Fitting an antibody to a Nocardia three-helix bundle domain

The starting design is an antibody Fv that sits across a loop and its flanking helices on the target, a three-helix bundle dimerization domain-containing protein from Nocardia. All structures and binding effects here are computed, not measured, and may be mistaken.

Target sequence: MHSPVTSVRPTDLALDQAVALHAAAVRLEDEFDGLVADEAIEQSLRSAYEHVAEHATIDNFLPLLAERYTREWLYALVGQHSDRT

Starting design: VH: QVQLVQSGAEVKKPGASVKVSCKAFGYTFTDYFIHWVRQAPGQGLEWVGWINAKSGNTRYAQKFQGRVTMTRDTSISTAYMELSRLRSDDTAVYYCARGPTPRSKFLFAYWGQGTMVTVSS VL: DIQMTQSPSSVSASVGDRVTIACQASQSIMSLLNWYQQRPGKAPQLLIYKASTLHSGVPSRFSGSGSGTDFTLTINSLQPEDFATYYCQQGLGGIITFGGGTKLEIK

Backbone model:
């Protein structure tokens, strides 16, 4: 049994969304360690989540989608300085 | 209490190298980046680079690439910055610094006392 | 690299005055702007991080604002110990840059 998710402008995150977003942040912070500030990653991930959630009717994949958009943005940001050593 | 203690003042001739140490007290050394920031007399702050104390990974400001090497010895909780081929405009106070928390990697809440490096003929 | 421009380079003010210092980034740094105070002969001290959050122990007469590229530090009711040099610093990525500094002098 699971709660239906009404999308759009969530002002309060469900616990499962918050846990998934935290895990997504940790994965991105590990991947981009030393390249982008953790706070920048977290802010970008939150913004991406809010954007995708605004139009969603089901939340099962929203944290993963937000993570993917955030990763693409981070690659673009880092690619301007191409230093991955 | 967190403390960063640096080695003493150095006087060098042009072309020499200098190695400054920064010993950490009061925290788990490997959880944090150590940054090096310098300040020439009467001038502003200039970032030199950082070292990840856990991995030993480094990143340097472009102007120091090829002349600076940052290392650490985790057994004595000490970070090092070595600057080679010194010239007079390397005369500065060199600071080590650390963020407020392990996740706050790119800001500086704790600073060493500074090490004056003077390069003169 | 992201260039940080501070203005003014120096300012003269009296105890009790209100002072505002500006910092501009050459590209958006989101809200990842930090402010430091440096008294003569001392290491810098963190005042504000993430544009507007006061570091522990910093008096409430200090405040910061801004996001994107334009940031300000405001000091209300200057005290004698506030005459120092102030630096902004961006912490968006793994390359750090400081502003040129603003020296606050007693009038």
């Amino acid at each position: 049994m699971h709660s239906p998710v009404t999308s759009v402008r969530p002002t309060d995150l469900a616990l499962d969304q918050a846990v998934a977003l935290h895990a997504a942040a940790v994965r991105l912070e590990d991947e981009f360690d030393g390249l982008v500030a953790d706070e920048a990653i977290e802010q970008s991930l939150r913004s991406a989540y809010e954007h995708v959630a605004e139009h969603a009717t089901i939340d099962n994949f929203l944290p993963l989608l937000a993570e993917r958009y955030t990763r693409e943005w981070l690659y673009a940001l880092v690619g301007q300085h191409s230093d991955r050593t | 209490q967190v403390q960063l203690v640096q080695s003493g003042a150095e006087v060098k001739k042009p072309g020499a190298s200098v190695k400054v140490s920064c010993k950490a007290f009061g925290y788990t050394f490997t959880d944090y980046f150590i940054h090096w920031v310098r300040q020439a007399p009467g001038q502003g702050l200039e970032w030199v680079g950082w070292i990840n104390a856990k991995s030993g990974n480094t990143r340097y400001a472009q102007k120091f690439q090829g002349r600076v090497t940052m290392t650490r010895d985790t057994s004595i909780s000490t970070a090092y910055m070595e600057l080679s081929r010194l010239r007079s405009d390397d005369t500065a106070v060199y600071y080590c610094a650390r963020g407020p928390t392990p996740r706050s990697k790119f800001l500086f809440a704790y600073w060493g006392q500074g090490t004056m490096v003077t390069v003169s003929s | 690299d992201i260039q940080m421009t501070q203005s003014p380079s120096s300012v003269s003010a009296s105890v009790g005055d209100r002072v505002t210092i500006a910092c501009q980034a050459s590209q958006s740094i989101m809200s990842l702007l930090n402010w430091y105070q440096q008294r003569p002969g001392k290491a810098p001290q963190l005042l504000i991080y993430k544009a507007s959050t006061l570091h522990s122990g910093v008096p409430s007469r200090f405040s910061g604002s801004g996001s994107g590229t334009d940031f300000t530090l405001t000091i209300n009711s200057l005290q004698p110990e506030d005459f120092a040099t102030y630096y902004c610093q961006q912490g968006l990525g793994g390359i750090i840059t400081f502003g040129g500094g603003t020296k606050l002098e007693i009038k």

H: and L: mark the antibody's heavy and light chains, and target residues have no prefix. Numbering runs sequentially along each chain, not by an antibody scheme.

From CDR-H3, H:R103 forms salt bridges with target E29, D38 and E42, and H:K105 with D33. H:F33, H:W50 and H:F106 gather around G34, with H:F106 also against A37. The backbones of L:L92 and L:G94 hydrogen-bond to those of A37 and L35, respectively. L:M30 and L:L32 rest on A40, and L:M30 also reaches Q43. This design is our first reference, the running best against which each mutant is made and judged.

Problem. H:R103 pairs with target E29, D38 and E42. What does H:R103Y do?

Solution. Predicted affinity is much lower, and the reference stays. No reliable binding pose emerges, so we can only infer that a rigid aromatic ring fits this acidic patch poorly.

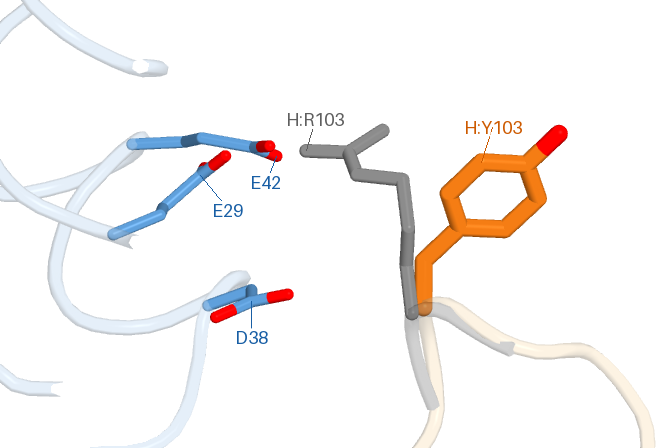
H:R103Y, with the old side chain in gray, the new one in orange, and target E29, D38 and E42 in blue. Only one of the repeated predictions is pictured each time, with dashes for its possible hydrogen bonds; the description keeps to bonds found in a majority of the models.

Problem. L:I95, in CDR-L3, has no steady contact with the target. Does the change to its isomer, L:I95L, matter?

Solution. Predicted affinity is higher, and this mutant becomes the reference. Leucine only grazes target H81, but H:F106 now also meets L35 and V36, and L:K50 meets E39. Any benefit is probably indirect.

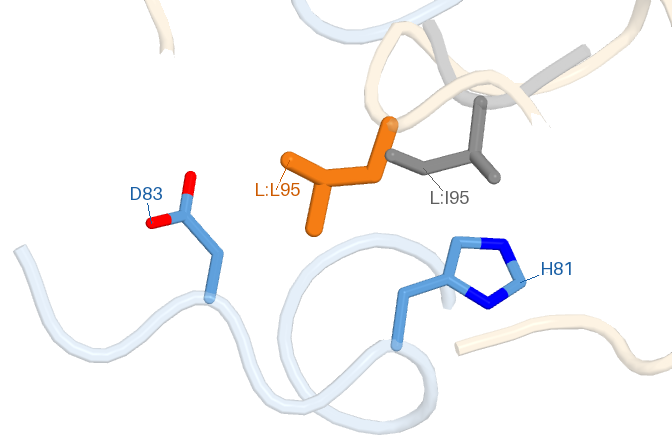
L:I95L near target H81 and D83.

Problem. H:R103 holds the acidic patch, while H:F106 lies along target G34 through A37. What if we combine H:R103H and H:F106W?

Solution. The pair gives lower predicted affinity and is dropped. Tryptophan covers the same stretch, but histidine scarcely reaches D38, and H:K105 loses a salt bridge there. H:W50 gains a hydrogen bond to the G34 backbone, and L:M30 meets W73. Either new ring could be the poor fit.

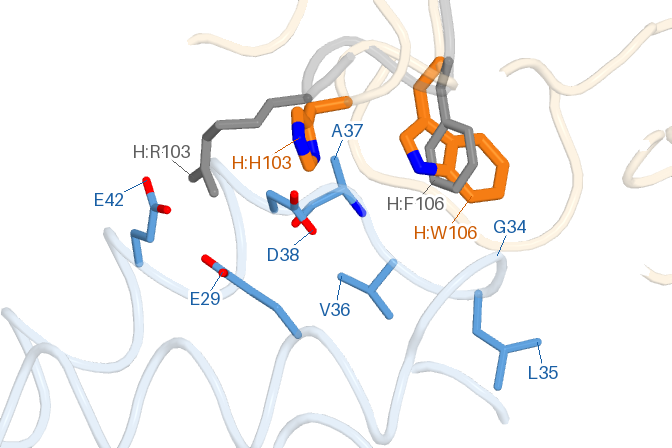
H:R103H and H:F106W with target E29, G34 through D38, and E42.

Problem. L:G91, in CDR-L3, just brushes target A37. What follows from adding a side chain with L:G91L?

Solution. Predicted affinity falls far lower, so glycine stays. The mutant cannot be placed on the target with confidence. Perhaps leucine crowds the neighboring backbone hydrogen bonds, or the loop needs glycine's flexibility.

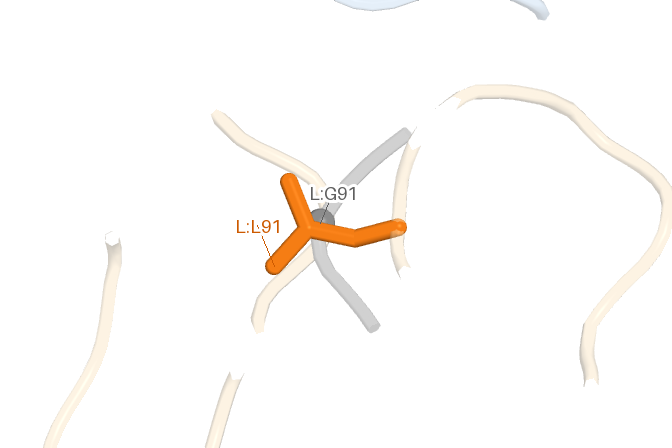
A close view of L:G91L.

Problem. H:P102, in CDR-H3, makes no lasting target contact. How does H:P102F fare?

Solution. This mutant has much lower predicted affinity and is set aside. Phenylalanine finds no steady partner. Although H:S104 gains a hydrogen bond to E39, H:R103 loses D38, H:F106 loses L35 and L:K50 loses E39. The bulky ring may rearrange the loop.

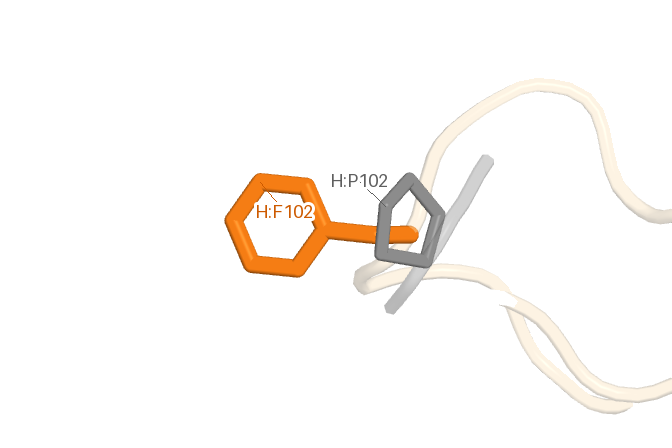
A close view of H:P102F.

Problem. H:G56, in CDR-H2, has no regular partner on the target. What happens when H:G56D adds a negative charge?

Solution. Predicted affinity is about the same, and the reference holds. Aspartate also makes no steady contact, so its charge probably lies too far from the target's acids to matter.

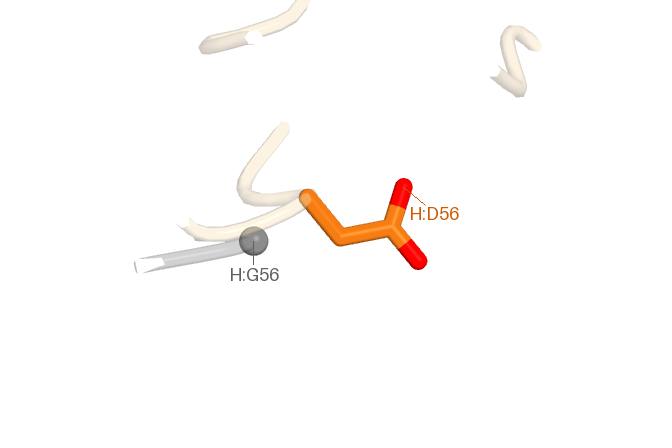
A close view of H:G56D.

Problem. H:P102 stays clear of the target, while H:F106 covers G34 through A37. What do H:P102E and H:F106L do together?

Solution. They give higher predicted affinity, and both enter the reference. Glutamate makes no steady contact, and leucine rests on just V36 and A37. H:W50 gains a hydrogen bond to the G34 backbone, while L:L32 and L:K50 leave E39. The smaller leucine may let the target loop settle differently, but neither change can be credited alone.

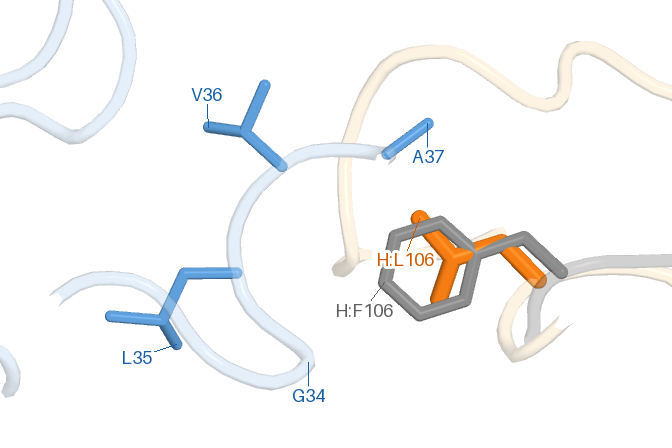
H:F106L against target G34, L35, V36 and A37.

Problem. H:N52, in CDR-H2, hydrogen-bonds to target D33. What comes of lengthening this amide by one carbon with H:N52Q?

Solution. Predicted affinity is far lower, so we keep asparagine. Glutamine still bonds to D33, and the contacts do not explain the loss.

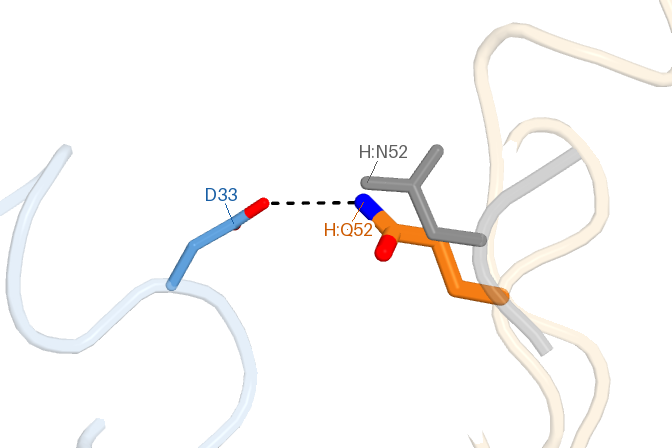
H:N52Q beside target D33.

Problem. H:F33, in CDR-H1, lies against target D33 and G34, and H:R103 bridges to E29, D38 and E42. What about H:F33S with H:R103F?

Solution. Much lower predicted affinity results, and neither change is kept. Neither new residue holds a steady contact, the pose shifts, and H:W50 loses its bond to G34, though H:K105 now presses against D33. Removing one ring and introducing another may both contribute.

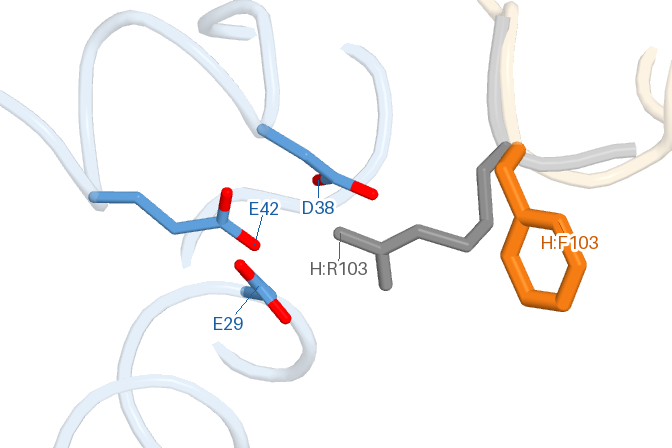
H:R103F with target E29, D38 and E42.

Problem. L:G93, in CDR-L3, lightly touches target L35. What do we expect from L:G93I?

Solution. Predicted affinity comes out higher, making this the reference. Isoleucine lies against L77 on a target helix, probably burying nonpolar surface that glycine cannot reach.

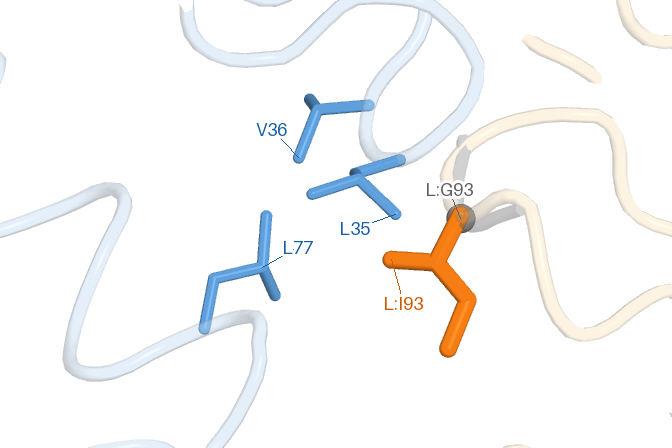
L:G93I among target L35, V36 and L77.

Problem. In this reference, L:L95 has no steady target contact. What if L:L95I restores the original residue?

Solution. Predicted affinity hardly moves, and leucine stays. Isoleucine only skims target H81. The earlier advantage of leucine seems to depend on the surrounding design.

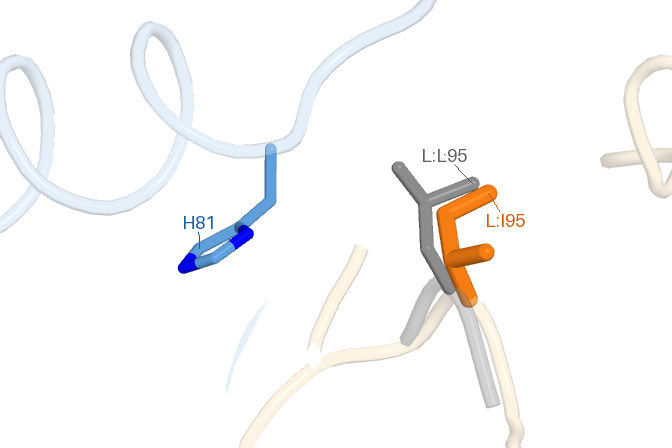
L:L95I near target H81.

Problem. L:I93 rests on target L77. How does the smaller, more polar side chain of L:I93T compare?

Solution. The two have similar predicted affinity, so isoleucine remains. Threonine still meets L77, suggesting that a short branched side chain supplies enough surface.

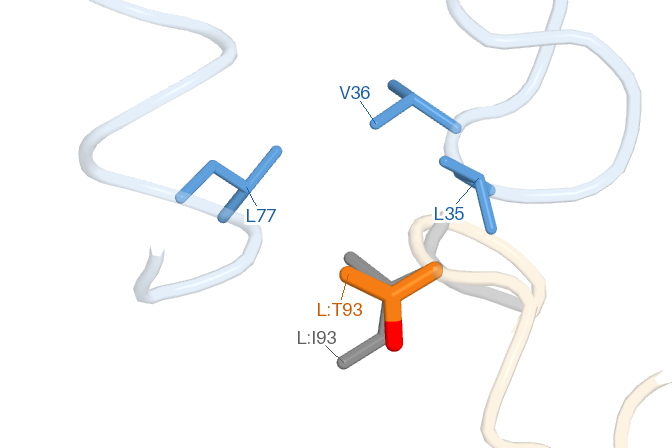
L:I93T among target L35, V36 and L77.

Problem. H:R59, in CDR-H2, leans on target L35. What is the effect of removing its charge with H:R59Q?

Solution. Predicted affinity is essentially unchanged, and the reference stands. Glutamine only brushes G34 and L35, so neither the charge nor close packing appears essential here.

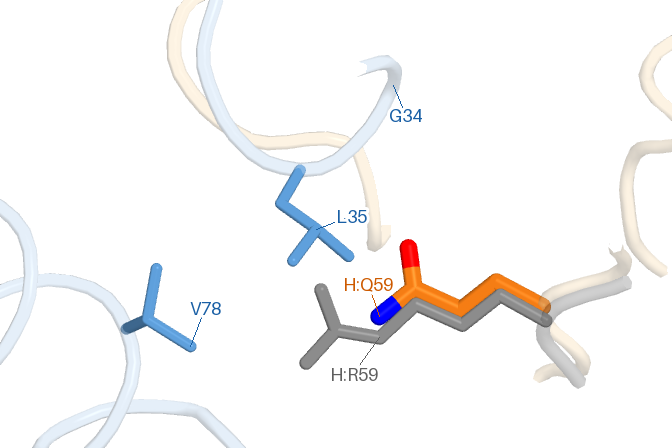
H:R59Q near target G34, L35 and V78.

Problem. Take H:R59 on target L35 again. Does a hydrocarbon side chain, H:R59I, behave differently?

Solution. Predicted affinity again stays level, and arginine is retained. Isoleucine preserves the packing against L35. This position seems to accept varied chemistry.

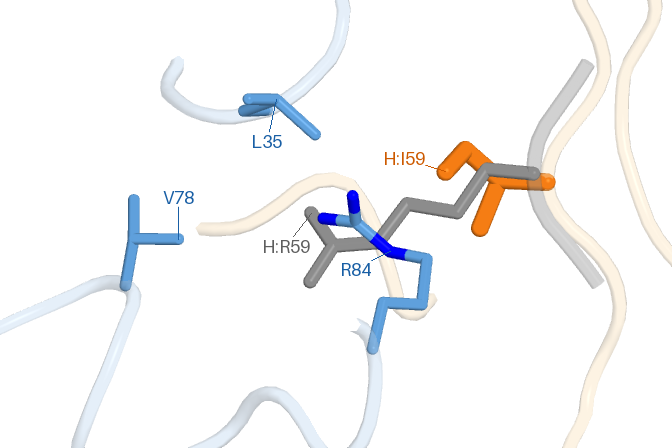
H:R59I near target L35, V78 and R84.

Problem. H:R103 still pairs with target E29, D38 and E42. Where does H:R103V leave us?

Solution. We end up with about the same predicted affinity, and keep the reference. Valine merely grazes D38, and the salt bridges are gone. They seem dispensable in this design, perhaps because exposed charges give up favorable hydration when they pair. Ring shape may better explain the earlier losses, though those mutants have different backgrounds.

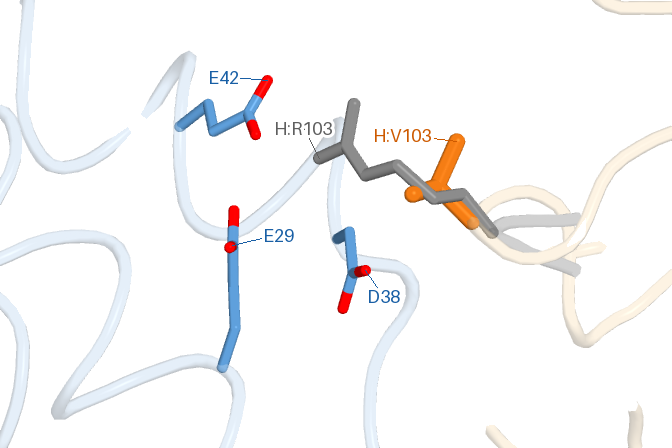
H:R103V with target E29, D38 and E42.

Problem. L:L32, in CDR-L1, rests on target A40, while L:L92 bonds to the A37 backbone and meets L77. What do L:L32I and L:L92F bring?

Solution. Predicted affinity is little changed, and neither is adopted. Isoleucine touches A37, E39 and A40. Phenylalanine keeps the backbone bond and L77, and adds A40 and W73. Broader contact need not raise predicted affinity.

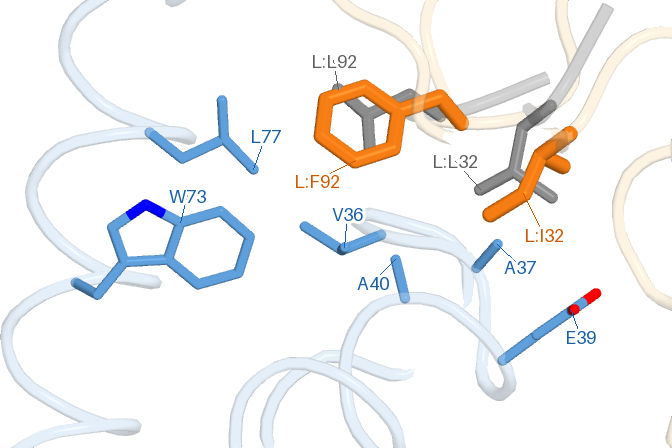
L:L32I and L:L92F with target V36, A37, E39, A40, W73 and L77.

Problem. H:F33 covers target D33 and G34, and H:R59 lies on L35. How does H:F33S fare alongside H:R59M?

Solution. Predicted affinity is lower, and the pair is discarded. Methionine keeps L35, but serine has no steady contact. H:W50 loses its bond to G34, and H:K105 loses its bridge to D38 while settling against D33. Since H:R59 tolerates other changes, the missing ring is the likelier cause, although H:F33S is never tested alone.

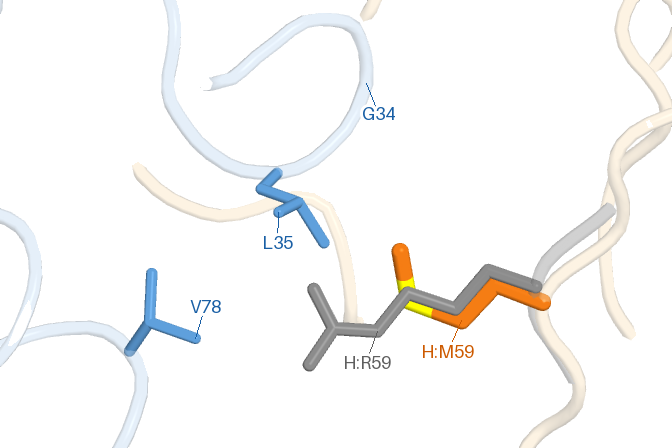
H:R59M near target G34, L35 and V78.

Problem. H:W50 lies on target G34 and bonds to its backbone, and H:K105 bridges to D33 and D38. What happens with H:W50Q and H:K105N?

Solution. Predicted affinity is comparable, so the reference remains. Glutamine keeps the G34 bond, asparagine hydrogen-bonds to D33, and H:L106 gains contact with G34. Meanwhile, H:N52 loses its bond to D33 and H:R103 its bridge to E42. The amides may preserve enough polar contact to compensate.

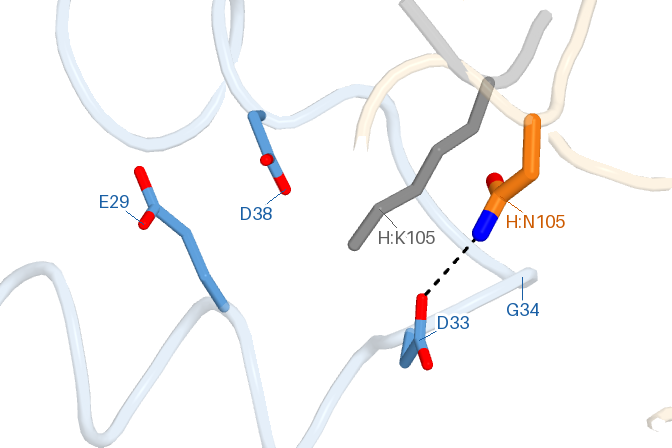
H:K105N with target E29, D33, G34 and D38.

The best design overall carries H:P102E, H:F106L, L:G93I and L:I95L. Its predicted affinity is much higher than the starting design's, and its interface is modelled with confidence.

Final design: VH: QVQLVQSGAEVKKPGASVKVSCKAFGYTFTDYFIHWVRQAPGQGLEWVGWINAKSGNTRYAQKFQGRVTMTRDTSISTAYMELSRLRSDDTAVYYCARGPTERSKLLFAYWGQGTMVTVSS VL: DIQMTQSPSSVSASVGDRVTIACQASQSIMSLLNWYQQRPGKAPQLLIYKASTLHSGVPSRFSGSGSGTDFTLTINSLQPEDFATYYCQQGLIGLITFGGGTKLEIK

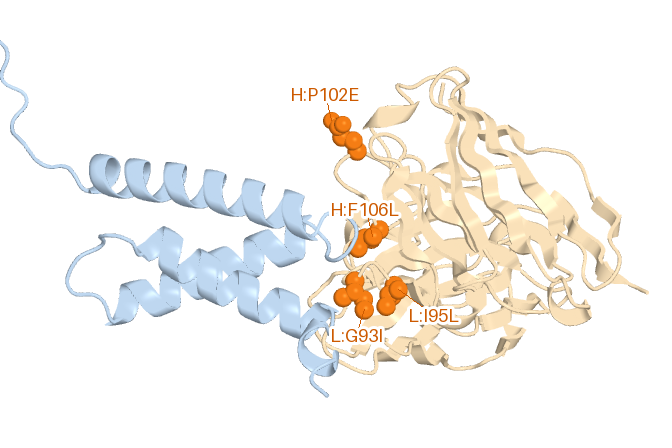
The final complex, with the target pale blue, the antibody pale orange, and side chains that differ from the start as orange spheres.

What does this target want from a binder? The predictions favor a close fit around its loop from D33 to A37. L:L92 and L:G94 supply backbone hydrogen bonds, while the heavy chain offers a ring at H:F33, a short amide at H:N52 and nonpolar packing at H:L106, favored together with H:E102. H:W50 and H:K105 provide hydrogen-bond donors, a role that a pair of amides can also fill. On the helices, L:M30 and L:L32 cover A40, and isoleucine or threonine in place of L:G93 reaches target L77.

The acidic patch accepts either H:R103 or valine there, and H:R59 is permissive. The predictions argue against aromatic rings replacing H:P102 or H:R103, leucine at L:G91, a longer amide at H:N52 and, probably, removing the ring of H:F33.